# Binding an exposed strand of diguanylate cyclase

An exposed β-strand poses a mixed chemical problem: its backbone needs hydrogen-bond partners, while the surrounding side chains may be oily, polar or charged. This site on a diguanylate cyclase from Enterobacterales placed such a strand between a largely polar helix and a hydrophobic sheet face bordered by acidic residues.

Target sequence: MKDNSACSSSALLFLDGDNFKYINDTWGHAAGELVLIEVAKRLAEFAGNRYQTYRLGGDEFAMVLYGVHSEYEVQRICAALSQLFNRPFELHNGQRITISLSIVFALT

Starting 81-residue minibinder: NVVEEVEKEIRKVLKKVGIKKYKIELLEYEKDDERVFLFYRVRVKGRKFYIQLYMPKENFEKVKKSAMKQLEKMVKLFLFN

The predicted pose of the binder on its target:
């Protein structure tokens, strides 16, 4: 009998965008806010009805994954999240930028 | 190399929060001409924390710094609260 279902079925992810300070410094706070809105939108779209997303403050987000049983399953979900941000963000002035995500997680 | 750099940074975070007994394991490392992927497990006090770095090579330092900030927060959340 597998012990895994009794031990864990969720994971907590902390996610951070790596360029937010640079965007604010270079393009102003209005541009930074638009980027954060787009980050939140992409995370919410990824999560759909299956996962919960939270904004912790500034450029920091969290996601709770349900129905996950191994670090490799979570790692694959995290890789898909990272690929979602490979699409550039388009600022109102026509500039295109890319945000890379750092992800740390723990099974809960 | 990037593997050793990340491991060193993990050790710095663990030292900063007062953790002296731990194990750091590289679970996966891939790279190509453009991108780096690193996946670590950190074992502390019966808990496991995981770090994924996946980014263009030019973003490595920024993503590494962000990941260490997040690791510190996660460790504090689970071990000191």

All structures and binding effects described here were computed, and none was measured.

In the starting design, binder Y50 and Q52, on strand 3, paired through their backbones with target F105 and I103. Binder strand 2 faced the target helix, and binder helix 2 covered target L12, F14 and V104. Each variant was built on the running best and compared with it.

## Strand 2 and the preceding loop

F37L left predicted affinity about the same. Both side chains at this strand 2 position only grazed target Q75, so the ring probably had little to contribute. The starting design remained the running best.

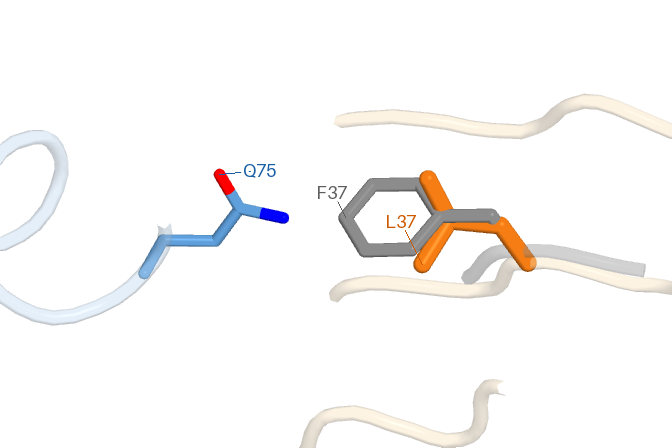
Binder F37L beside target Q75, with the old side chain gray, the new one orange and the target residue blue. Dashes in these pictures mark polar contacts in a single prediction; some don't hold up in repeat predictions, and the text doesn't count them.

D33G also ranked level with the starting design and was not kept. Neither residue at this loop position held a lasting contact with the target.

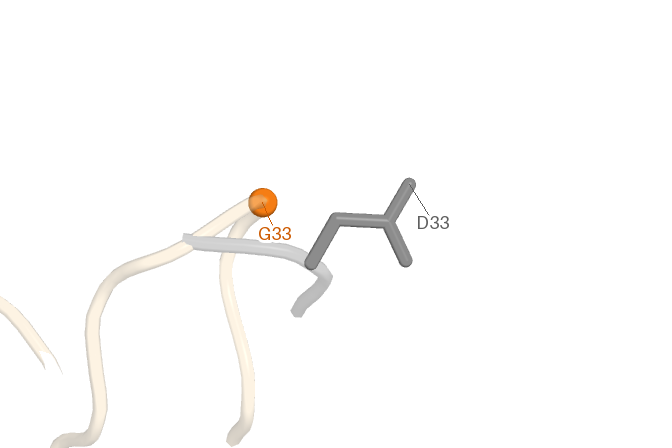
Binder D33G, with no target residue near enough to be drawn.

## The paired strand and its flanks

I51L+K69Q+K73R+F78A was predicted to weaken binding and was set aside. Binder L51 still rested on target V104, and R73 preserved the contacts with target F14 and E60. Elsewhere on helix 2, Q69 gave up salt bridges to target D16 and E60, and A78 no longer reached target L12, A106 and T108. Lost charge pairing may have mattered, but its effect was not isolated.

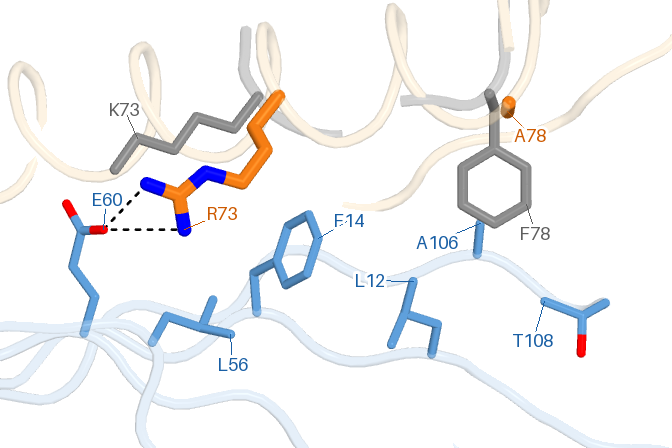
Binder K73R and F78A with target L12, F14, E60, A106 and T108.

With Q52K, predicted affinity was lower, so glutamine stayed. Its amide had hydrogen-bonded to target S82 and the backbone of target C78. Lysine kept the strand pairing and lay against target Q75, C78 and A79, but made neither bond, and binder Y54 lost contact with target S82. This spot apparently suited a neutral amide better than a longer, charged chain.

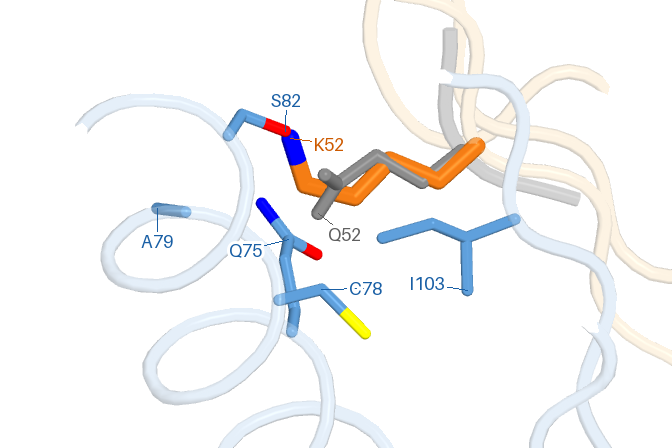
Binder Q52K among target Q75, C78, A79, S82 and I103.

F39L was predicted to strengthen binding and became the running best. Like phenylalanine, leucine on strand 2 touched target Q75 and F105. The gains appeared elsewhere: binder E28 formed a salt bridge with target R76, and binder F37 settled against target A79. The smaller hydrophobic side chain may have let the binder's sheet fit the target helix better.

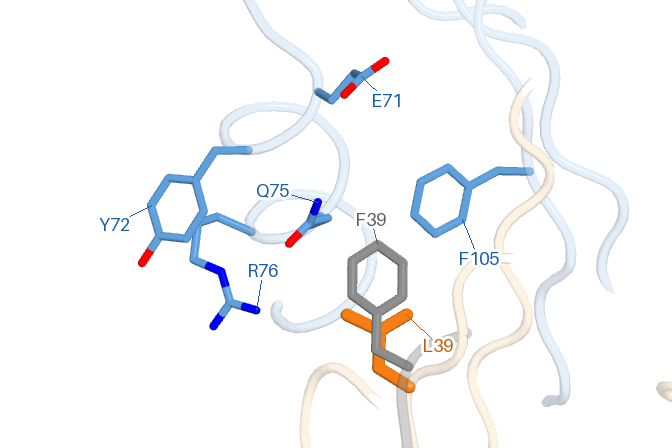
Binder F39L with target E71, Y72, Q75, R76 and F105.

F37E+Q52V+Y54T+K62I ranked lower and was dropped. Binder V52 made nonpolar contacts with target C78, I103 and F105, but its side chain could not hydrogen-bond to the target helix. Binder T54 lost tyrosine's hold on target S82 and N86, and E37 left target A79, while I62 gained packing against target D18. A looser grip on the helix, including loss of binder E28's salt bridge, was a plausible cause.

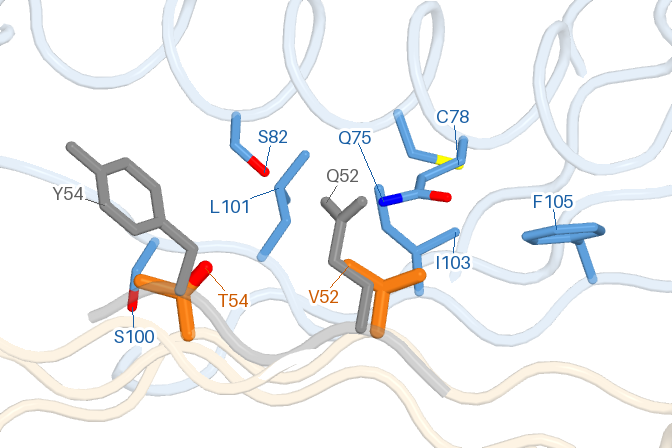
Binder Q52V and Y54T near target C78, S82, S100, I103 and F105.

K48H+Y50F+Y54K+Q70N was predicted to improve binding, and all four substitutions joined F39L in the running best. On strand 3, H48 replaced a salt bridge to target E71 with a hydrogen bond. Binder F50, lacking the hydroxyl, lost its own bond to that glutamate but added contact with target Q75. Binder K54 retained a hydrogen bond to target N86 and made another, through its backbone, to target S102.

On helix 2, the shorter N70 hydrogen-bonded to target D16, as did binder S66, while binder N59 bonded to target D18. These gains may have outweighed contacts lost by binder E28, F37 and L39, although no single substitution could be credited.

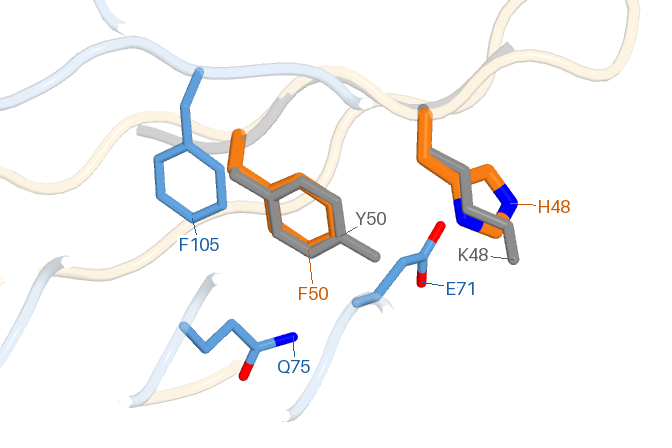
Binder Y50F and K48H against target E71, Q75 and F105.

## The sheet face and its acidic border

L77S made no appreciable difference to the ranking and was not retained. This helix 2 leucine had only brushed target L12, so little was lost when serine fell out of contact.

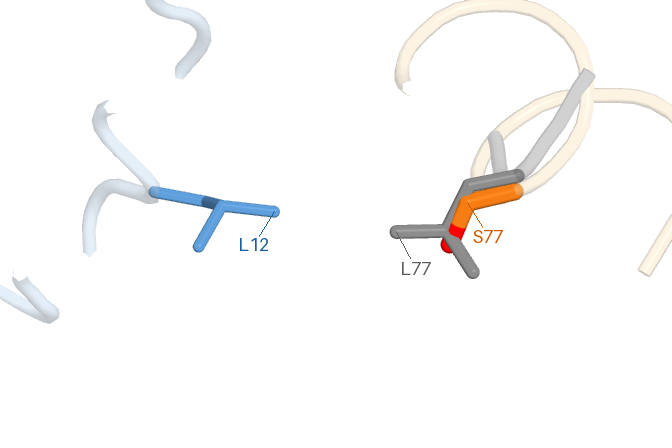
Binder L77S near target L12.

Predicted affinity was far lower for H48Y+F50L+I51L+N70W, which was discarded. Binder Y48 lost the hydrogen bond to target E71, and L50 kept its backbone pairing with target F105 but stopped packing against it. Binder L51 still met target V104, while the bulky W70 extended to target L56 and E60. Binder L39, Q52 and K54 also lost contacts, suggesting a disturbance along the paired strands.

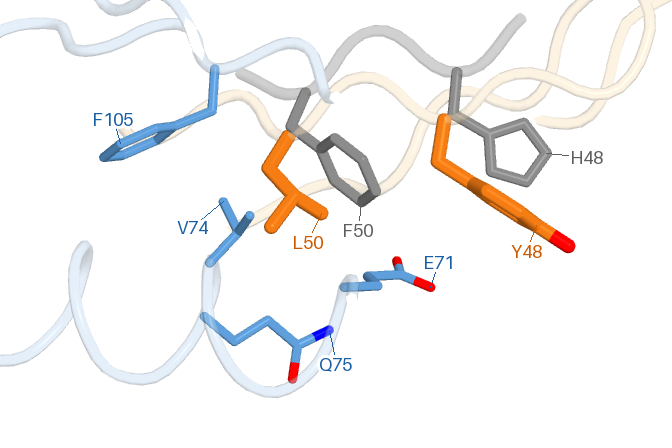
Binder F50L and H48Y with target E71, V74, Q75 and F105.

L39S+F49M+L53H+S66R was predicted to destabilize the complex greatly and was not kept. Binder R66 formed salt bridges with target D16 and D59, and H53 hydrogen-bonded to target S102. However, S39 lost target F105, M49 only skimmed target A106, and binder Q52 came away from target C78. The new polar contacts apparently could not repay the lost packing and hydrogen bonds.

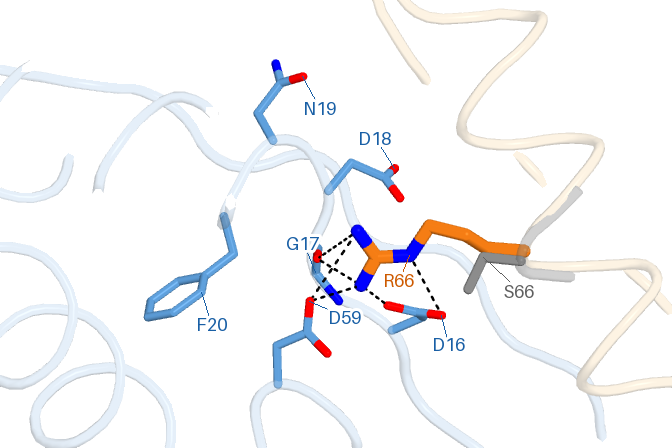
Binder S66R near target D16, D18, N19 and D59.

F78Q ranked about even with the running best, which stayed unchanged. Near the end of helix 2, phenylalanine had covered target L12, A106, L107 and T108, whereas glutamine touched only T108. The ring therefore seemed less important than its broad contact implied.

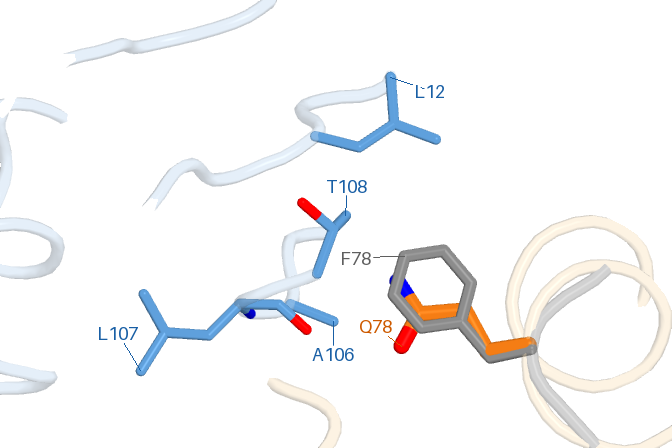
Binder F78Q with target L12, A106, L107 and T108.

H48L+A67K+M74I+F78Y ranked far lower and was set aside. The variant could not be placed reliably on the target, so its contacts offered no explanation. Previously, binder H48 had bonded to target E71, A67 had sat near target D16 and V104, and M74 and F78 had covered the hydrophobic face.

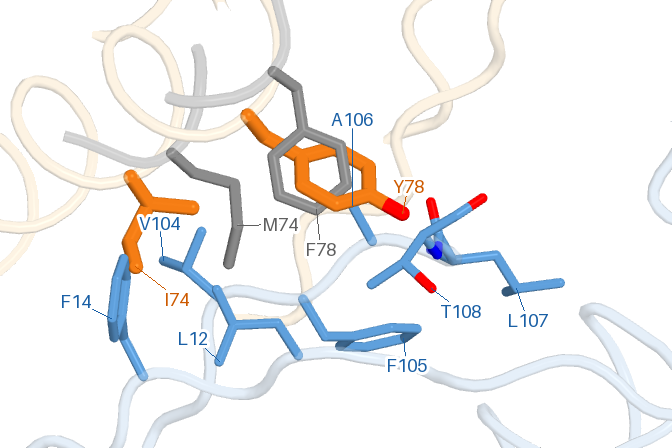
Binder F78Y and M74I, laid onto the earlier design's pose, with target L12, F14, V104, A106 and T108.

## The strand ends and the hydrophobic patch

R47V was predicted to impair binding severely, so arginine stayed. From the start of strand 3, it had hydrogen-bonded to the backbone of target L107; valine instead leaned on target T108. Binder H48 now paired with the L107 backbone and left target E71, while binder L39 shifted from target F105 to Q75. The long, polar arginine probably helped position this whole end of the interface.

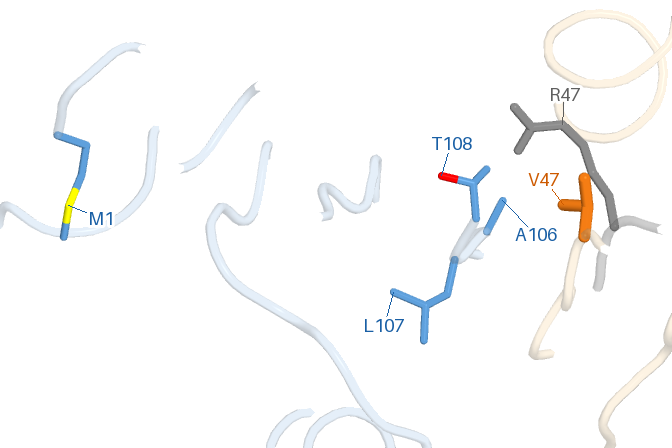
Binder R47V with target M1, A106, L107 and T108.

For I51A+N70L+M74F+F78V, predicted affinity was lower, and the running best stood. Binder F74 reached the same target residues as methionine, but the smaller A51 and V78 made only glancing contacts. Binder L70 packed more widely yet could not hydrogen-bond to target D16. Thinner packing on target V104 and an oily group beside acidic residues may both have contributed.

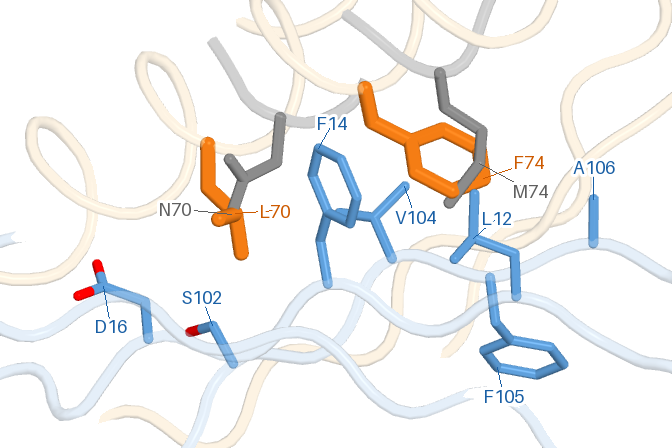
Binder M74F and N70L over target L12, F14, D16, V104 and A106.

K54D was predicted neither to strengthen nor to weaken binding appreciably, and was not adopted. At this end of strand 3, aspartate bonded to target S82 in place of N86 and S102. Binder E28, R35 and F37 regained contacts with the target helix, while helix 2 lost bonds to target D16 and D18. The exchanges seemed to balance despite the reversed charge.

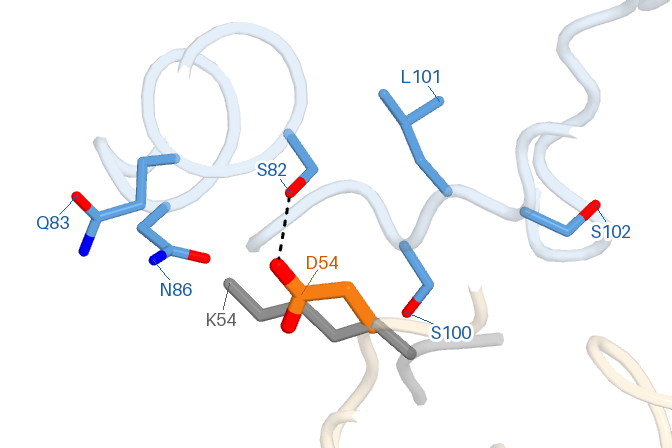
Binder K54D near target S82, N86, S100 and S102.

M74I left the ranking essentially unchanged, and methionine was retained. Isoleucine lost target V104 but still covered target L12, F14, F105 and A106, which apparently sufficed. This substitution alone therefore did not explain the large drop in the earlier variant containing it.

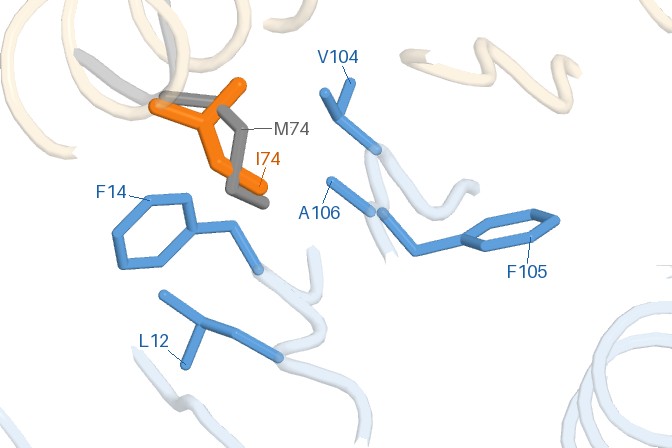
Binder M74I against target L12, F14, V104, F105 and A106.

F49Y+L53F+M74V+F78H ranked much lower and was discarded. No dependable bound arrangement emerged, leaving the cause unresolved. The substitutions enlarged strand 3 residues that had lain near target A106 and S102, and put smaller or more polar helix 2 residues where the hydrophobic patch had been covered.

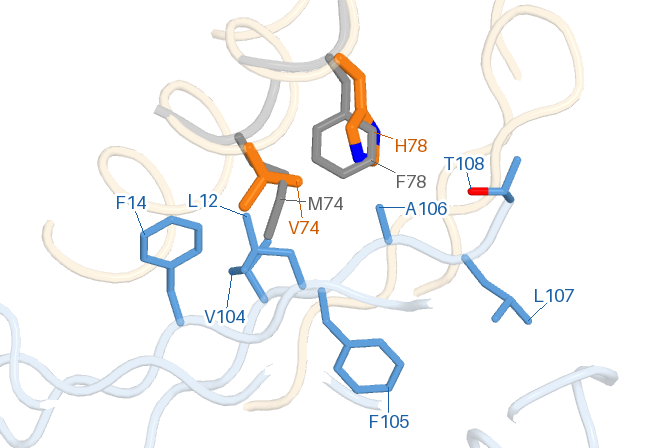
Binder M74V and F78H with target L12, F14, V104, A106 and T108.

## The interface as a whole

The overall best design carried F39L+K48H+Y50F+Y54K+Q70N. It ranked higher than the starting design, and its interface was predicted with confidence.

Final sequence: NVVEEVEKEIRKVLKKVGIKKYKIELLEYEKDDERVFLLYRVRVKGRHFFIQLKMPKENFEKVKKSAMKNLEKMVKLFLFN

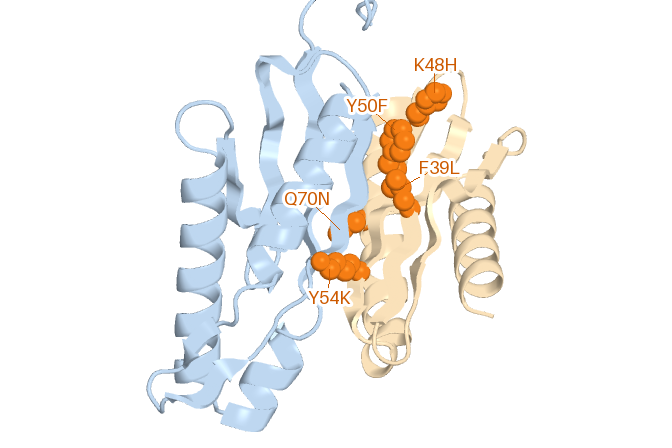
The whole final complex, with the target pale blue, the binder pale orange and side chains that differ from the start as orange spheres.

The predictions favored a binder strand paired with target I103 and F105 and secured by polar side chains. Single substitutions supported arginine at binder position 47, bonding to the target L107 backbone, and glutamine at 52, bonding to the target helix. They also favored leucine over phenylalanine at 39, beside target F105. Binder H48 and F50 near target E71, and N70 near target D16, were favored only as part of a group.

Hydrophobic residues at binder positions 49, 51 and 74 covered the target sheet, with isoleucine serving about as well as methionine at 74. Binder positions 33, 37, 54, 77 and 78 each tolerated the single substitution tried. The predictions argued against valine at 47, lysine at 52, and combinations that thinned the packing around target V104 and F105, even when they added salt bridges elsewhere.